User: The target is the ribosome maturation factor RimM from Weissella, possibly just one domain of it.

Target sequence: MSLFKVGKIVNTHGIRGEVRVIPITDFPEERFQVGEQLVVDGKTPTTVTIKTVRPHKQFILLSFEDMQDINLVEQFKGHDLLVDETEVAELDSEDEYYYHDIVGLEVIDQATQASLGKVSEIMELPANDVWVVKKKGADDLLLPNIKQVVLAVDLDAGKVFVNQLEEI

Starting design, an 80-residue minibinder: GFKNLKEVREALASATPEEAIEVLEEARNQLRGMPGLARFVSEYIEKAKKRVREGTFTRKFRNALIRMVTEILPKEMPNN

Modelled complex:
């Protein structure tokens, strides 16, 4: 069982079983879809199925099937939402990757095909993650992990292709 | 402090290079309860300071900074 973090439950919302989630994926609409199964971490991991999804400020509000009551979800406060990588759905996003596999990839500018360096770390941020790219003799490059910037990940080649926002 | 992302964007768009650093420092102060975001802004403060020192704080750099802020900072700024 290989579990991959996709968000963090930070609080409940209302009394009908919604929880406030800070996503760590840059594709929350694709990751958090009605009917998708997730795991809430803890001493005894809980498998949940998304019932409702809606945006709310910087959060995504989720509720779960058979858990439409605050009393059932209050225990989830402060816990991570995970996905089991072995349960890839037909409509799964092509951008679903293991974050620990991203560090070390060579970053290629799609337009110029130049190497921009390697991913040295991922900053987990509420709206979008930021990949930190390091290259000897150059300033660090900060790439938001969004579809407009991270175009393709080729794990077999050890490369990621990007469209930069920063001036180099 | 800034109320929302729109105010941060507008302040950056009209700022001198030195004023842009001040805008980022104020935004970072508001984000002190969010260490990841505060670090993100700190990285851009250092980039901006280098650009000012080198005379390379161009219109292109300003536009990239505004774009990054737009994609990463919350729509509502905290009052922390």
């Amino acid at each position: 069982m290989s579990l991959f973090k996709v968000g963090k439950i930070v609080n409940t919302h209302g009394i009908r079983g919604e929880v406030r989630v800070i996503p760590i994926t840059d594709f929350p609409e694709e990751r958090f879809q009605v009917g998708e199964q997730l795991v809430v971490d803890g001493k005894t991991p809980t498998t949940v199925t998304i019932k409702t999804v809606r945006p709310h400020k910087q959060f995504i509000l989720l509720s779960f099937e058979d858990m439409q009551d605050i009393n059932l979800v209050e225990q989830f406060k402060g816990h991570d939402l995970l996905v089991d990588e072995t349960e890839v759905a037909e409509l799964d996003s092509e951008d679903e990757y293991y974050y620990h596999d991203i560090v070390g990839l060579e970053v290629i500018d799609q337009a110029t095909q130049a190497s921009l360096g390697k991913v040295s770390e991922i900053m987990e941020l509420p709206a979008n993650d930021v990949w930190v790219v390091k290259k000897k003799g150059a300033d660090d490059l900060l790439l938001p992990n969004i579809k407009q910037v991270v175009l393709a990940v080729d794990l077999d080649a050890g490369k990621v292709f990007v469209n930069q926002l920063e001036e180099i | 402090g800034f109320k929302n992302l729109k105010e941060v964007r507008e302040a950056l768009a009209s700022a001198t290079p030195e004023e842009a650093i001040e805008v980022l420092e104020e935004a970072r102060n508001q984000l002190r309860g969010m260490p990841g975001l505060a670090r993100f802004v700190s990285e851009y403060i250092e980039k901006a300071k280098k650009r000012v020192r080198e005379g390379t704080f161009t219109r292109k750099f300003r536009n990239a900074l505004i774009r990054m802020v737009t994609e990463i900072l919350p729509k509502e700024m905290p009052n922390n």

What is the site like?

Reply: It is a nonpolar patch of strands and loops, including the target's Met123, Leu125, Val130 and Leu142, bordered by acidic residues such as Glu121, Asp139, Asp140 and Glu166. The binder lays helices 3 and 4 across it. All structures and binding outcomes here come from computation, and none from measurement.

User: Trial 1 makes the binder replacements Phe40Val/Ala64Tyr. What happens?

Reply: The variant is a poorer predicted binder, so the start stays. Phe40 in helix 3 rests on the target's Leu125, Val130 and Leu142, and Ala64 in helix 4 on its Glu166. The variant has no reliable pose. Valine may leave a gap, or tyrosine may crowd the interface.

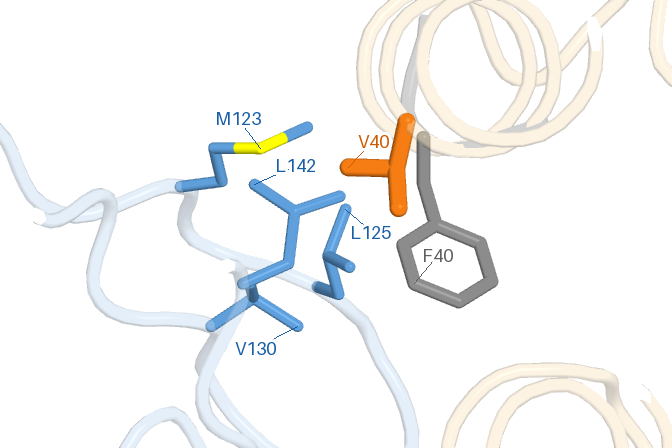
Phe40Val laid onto the earlier pose, with the old side chain gray, the new one orange, and target Met123, Leu125, Val130 and Leu142 blue. Only one of the repeated predictions is pictured each time, with dashes for its possible hydrogen bonds; some don't hold up in repeat predictions, and the text doesn't count them.

User: What about trial 2, Asn29Glu/Glu43Met?

Reply: It brings a large predicted gain, and both replacements carry forward. In helix 3, Glu43 touches the target's Leu142 but holds a negative charge near its Asp140. Met43 lies against the target's Met123, Val132 and Leu142, plausibly trading repulsion for nonpolar packing. Position 29, in helix 2, has no consistent contact either way, so methionine is the likelier cause, though the trial doesn't separate them.

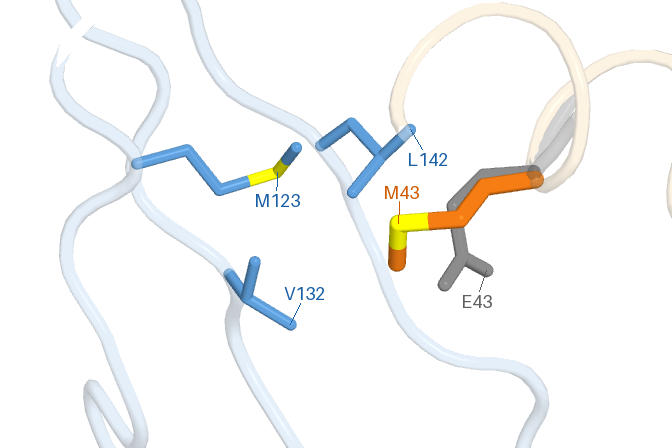
Glu43Met with target Met123, Val132 and Leu142.

User: And trial 3, Arg39Lys/Met43Trp?

Reply: That is a large predicted loss against the best design so far. Arg39 in helix 3 forms a salt bridge with the target's Glu121 and, like Met43, touches its Met123. The variant cannot be placed with confidence. Lysine may fall short, or tryptophan may be too bulky.

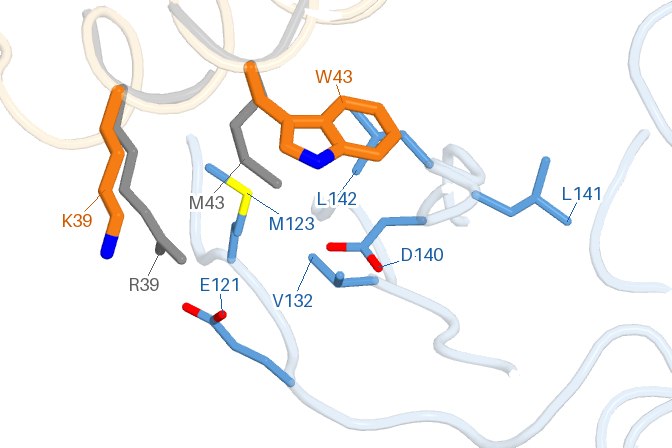
Arg39Lys/Met43Trp laid onto the earlier pose, with target Glu121, Met123, Val132 and Leu142.

User: How does trial 4, Tyr44Phe/Arg67Ile, fare?

Reply: It is a poorer predicted binder. Position 44 in helix 3 keeps the target's Leu142 and adds its Ile168, while position 67 in helix 4 stays on its Leu165. Other contacts appear too, including a salt bridge from binder Arg51 to target Glu166, so the contacts don't explain the loss.

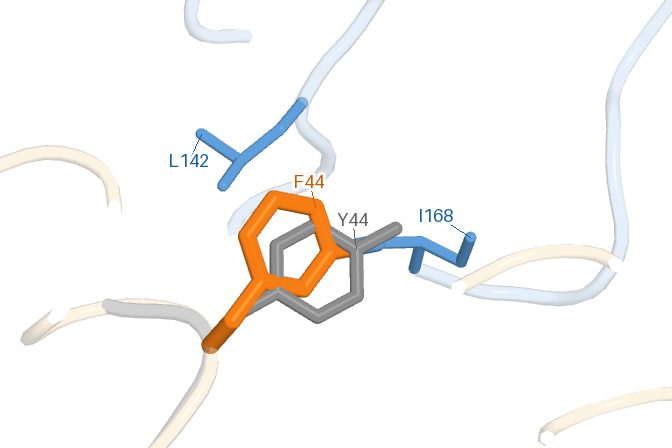
Tyr44Phe with target Leu142 and Ile168, the old binder laid onto the new pose.

User: Trial 5 is Ala64Trp alone. What follows?

Reply: A large predicted loss. Ala64 only grazes the target's Leu165, and tryptophan there leaves no dependable pose. There is probably too little room for a big ring.

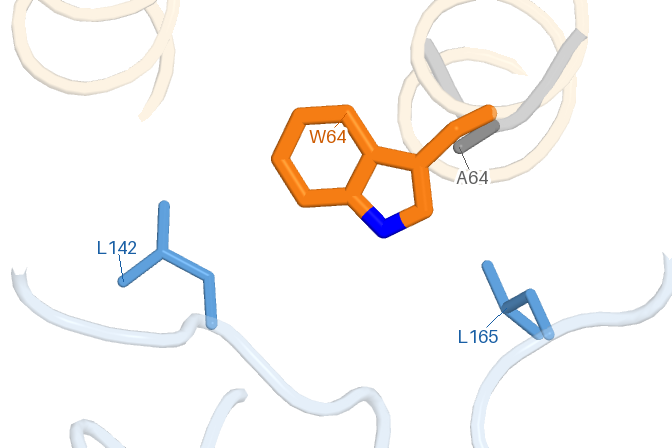
Ala64Trp laid onto the earlier pose, with target Leu142 and Leu165.

User: What does Met43Gln/Glu71Tyr do in trial 6?

Reply: It makes a far poorer predicted binder, whose placement is uncertain. Glutamine puts a polar amide where Met43 meets nonpolar side chains. Glu71 in helix 4 has a backbone hydrogen bond with the target's Asn128 and leans on its Ile146, which tyrosine might disturb. Either replacement could be responsible.

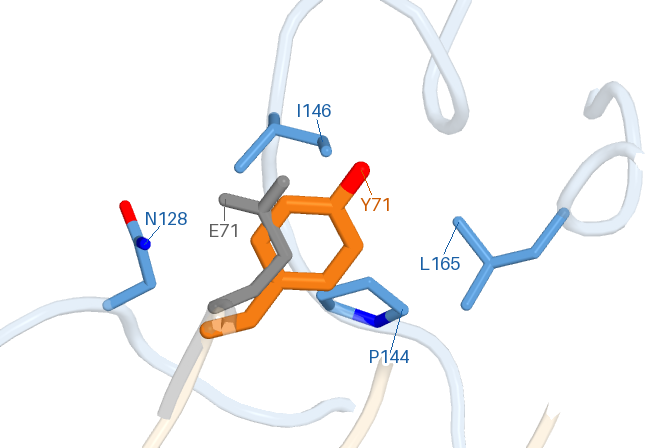
Glu71Tyr laid onto the earlier pose, with target Asn128, Pro144, Ile146 and Leu165.

User: And Asn63Asp, in trial 7?

Reply: This is a predicted gain, and it becomes the best design so far. Neither side chain at this helix 4 position holds a contact with the target. Elsewhere, binder Pro35 meets target Pro23, and binder Gly36 and Leu37 gain backbone hydrogen bonds with target Asp26. The effect seems indirect, perhaps a shift in how the binder sits.

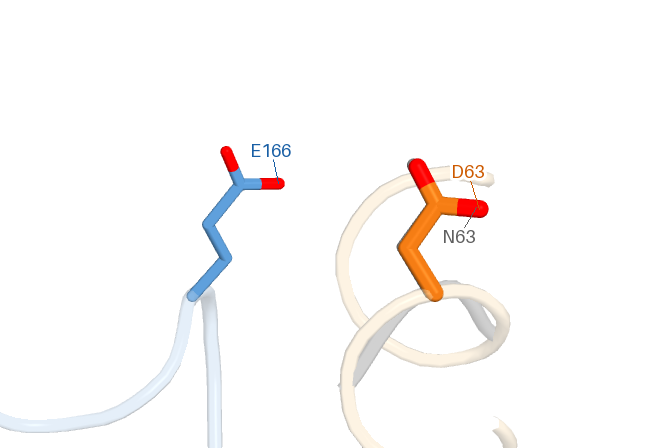
Asn63Asp with target Glu166, the old binder laid onto the new pose.

User: Trial 8 tries Ala64Trp on this design. How does it go?

Reply: The predicted loss is again large. Ala64 now lightly brushes the target's Glu166, and the variant has no convincing pose. The repeat supports the idea that this position must stay small.

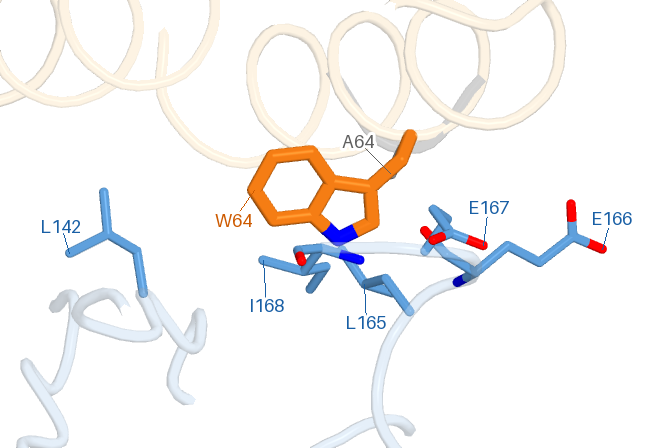
Ala64Trp laid onto the earlier pose, with target Leu142, Leu165, Glu166 and Ile168.

User: What comes of trial 9, Tyr44Leu?

Reply: A better predicted binder, so Leu44 is kept. Tyrosine lies on the target's Leu142, whereas leucine meets its terminal Ile168, as binder Phe61, Leu65 and Met68 now do. Contacts with the target's Pro23 and Leu165 are lost. The smaller side chain may let Ile168 settle between the helices.

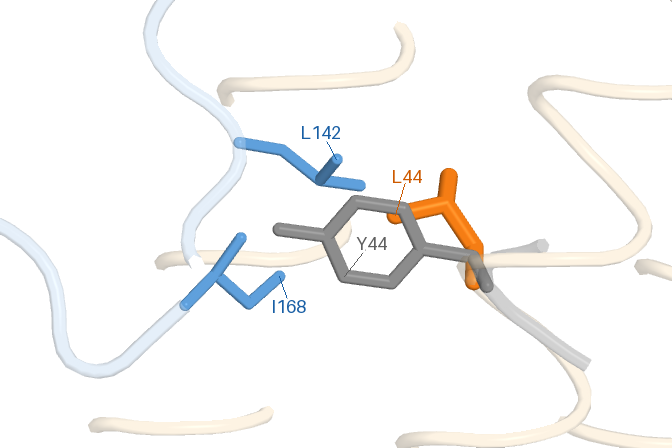
Tyr44Leu with target Leu142 and Ile168.

User: How about trial 10, Met43Phe?

Reply: It gives a predicted loss. Phenylalanine keeps the target's Met123 and Leu142 but exchanges its Val132 for Asp140. Among other shifts, binder Lys47 and Lys50 lose packing on target Leu142 and Asp139, respectively. A rigid ring probably follows this surface less well than flexible methionine.

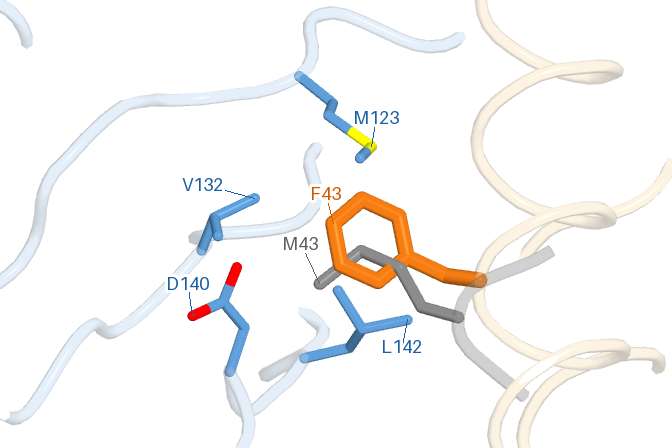
Met43Phe with target Met123, Val132, Asp140 and Leu142.

User: And trial 11, Arg67Gln?

Reply: Predicted binding is about the same, and Arg67 stays. Arginine at this stage forms a salt bridge with the target's Glu166, while glutamine just skims its Ile146. That bridge apparently adds little, as is common for charges exposed to water.

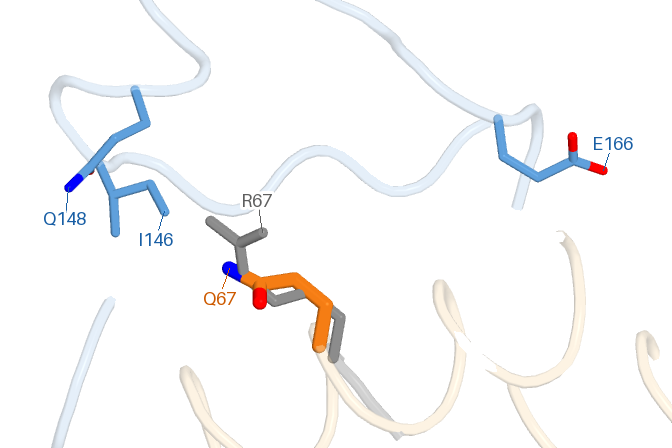
Arg67Gln with target Ile146, Gln148 and Glu166.

User: Trial 12 makes Gly36Tyr/Leu37Arg. What is the result?

Reply: The variant is a much poorer predicted binder. Both original residues, early in helix 3, make backbone hydrogen bonds with the target's Asp26, and Leu37 covers its Leu125 and Pro126. No trustworthy pose emerges afterwards. Tyrosine may block the close approach, or arginine may put charge on a nonpolar surface.

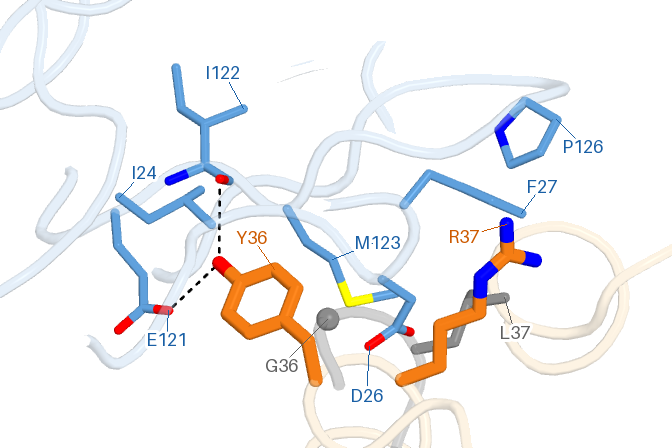
Gly36Tyr/Leu37Arg with target Ile24, Asp26, Met123 and Pro126.

User: What about Met34Lys in trial 13?

Reply: There is little predicted change, so Met34 remains. This loop methionine touches the target's Asp26, while lysine finds no lasting partner despite its opposite charge. The contact looks dispensable.

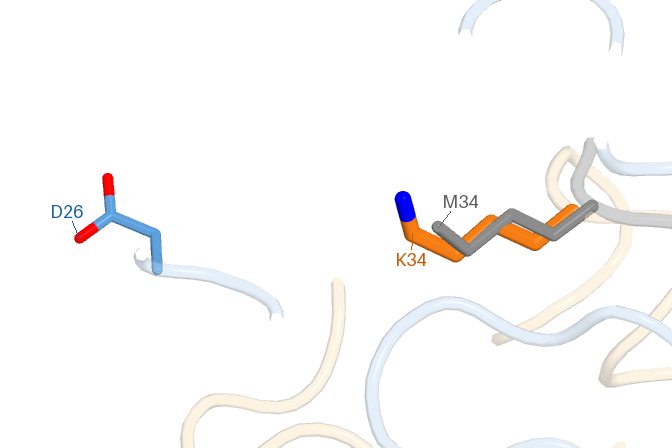
Met34Lys with target Asp26.

User: How does trial 14, Lys47Arg, turn out?

Reply: As a predicted loss. Both side chains reach from helix 3 to hydrogen-bond with the target's Asp140 backbone and touch its Leu142 and Ile168. Arginine even adds a bond to the Ile168 backbone, so the contacts leave the result unexplained.

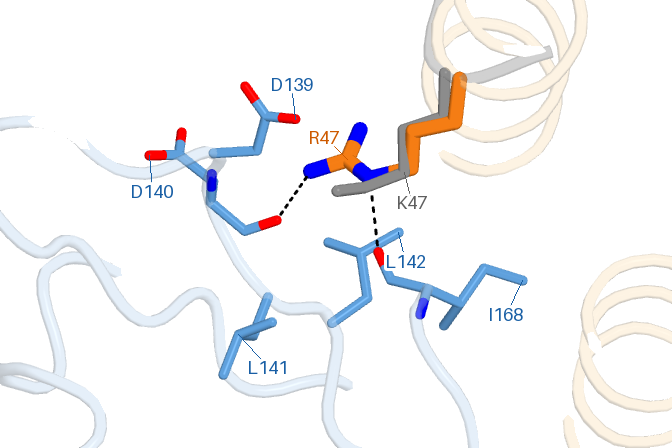
Lys47Arg with target Asp140, Leu142 and Ile168.

User: And trial 15, Lys60Gly?

Reply: Predicted binding holds level, and the replacement is not kept. Lys60 in helix 4 rests against the target's Glu167, and glycine gives that up at no evident cost.

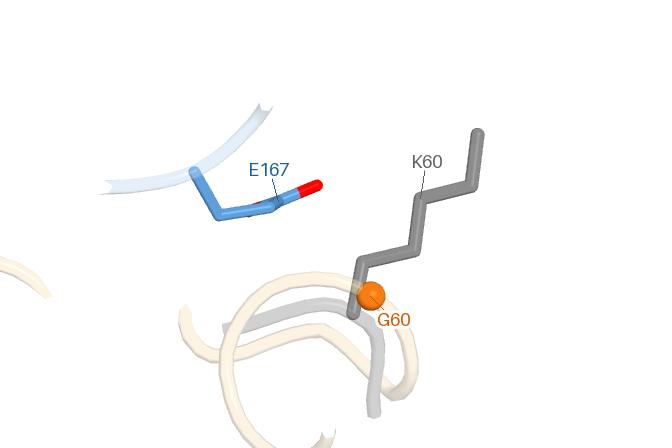
Lys60Gly with target Glu167.

User: What does trial 16, Pro35Ala, do?

Reply: It leaves the prediction essentially unchanged, so Pro35 stays. Proline begins helix 3 and touches the target's Ile24. Alanine loses that contact, suggesting it is peripheral.

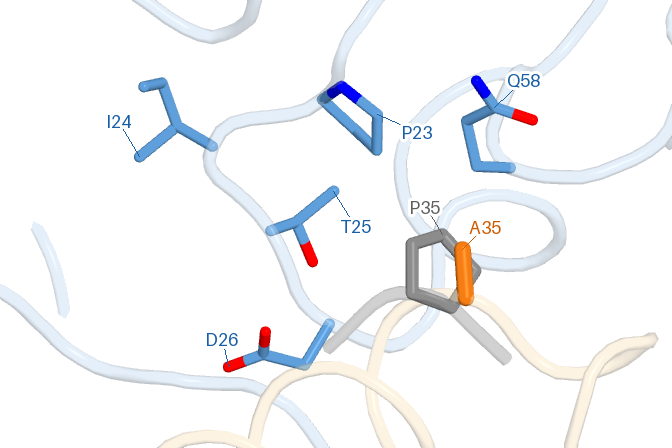
Pro35Ala with target Pro23, Ile24, Thr25 and Asp26.

User: How does Lys60His fare in trial 17?

Reply: It is neither a clear predicted gain nor a loss, and Lys60 stays. Histidine drops the contact with target Glu167, while binder Lys47 gains a hydrogen bond to the target's Ile168 backbone. As with glycine, position 60 seems tolerant.

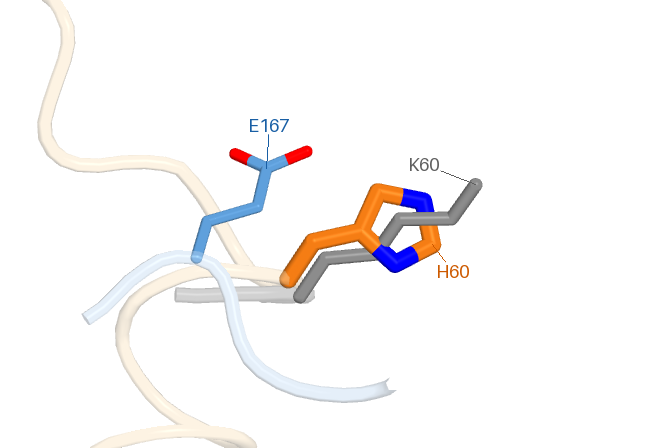
Lys60His with target Glu167.

User: Which design ranks highest overall?

Reply: The one from trial 9, carrying Asn29Glu/Glu43Met/Tyr44Leu/Asn63Asp. It is a far better predicted binder than the start, with a confidently modelled interface.

Its sequence: GFKNLKEVREALASATPEEAIEVLEEAREQLRGMPGLARFVSMLIEKAKKRVREGTFTRKFRDALIRMVTEILPKEMPNN

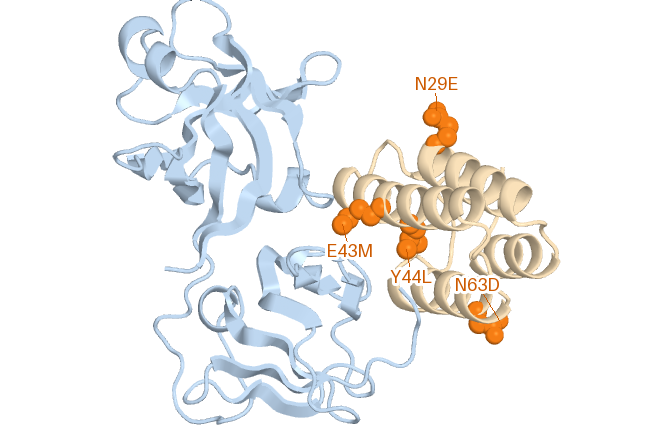
The whole final complex, with the target pale blue, the binder pale orange, and side chains that differ from the start as orange spheres.

User: What does this target want from a binder?

Reply: The predictions favor a closely fitted nonpolar core. Binder Leu37, Phe40, Met43, Met68 and Ile72 cover the patch around the target's Met123, Leu125, Val130 and Leu142, with methionine preferred over phenylalanine at 43. Leucine is favored over tyrosine at 44, joining Phe61, Leu65 and Met68 around the target's Ile168, and position 64 does best small.

At the rim, the top design pairs Arg39, Lys50 and Arg51 with the target's Glu121, Asp139 and Glu167, respectively, and Gly36 and Leu37 make backbone bonds with its Asp26, though none of these is tested alone. The predictions prefer lysine to arginine at binder position 47 and aspartate to asparagine at 63, while 34, 35, 60 and 67 tolerate the replacements tried.

They disfavor tryptophan at 64 and, on the less certain evidence of paired replacements, polar, acidic or very bulky residues at 43, a smaller residue at 40, and bulk or charge at 36 and 37.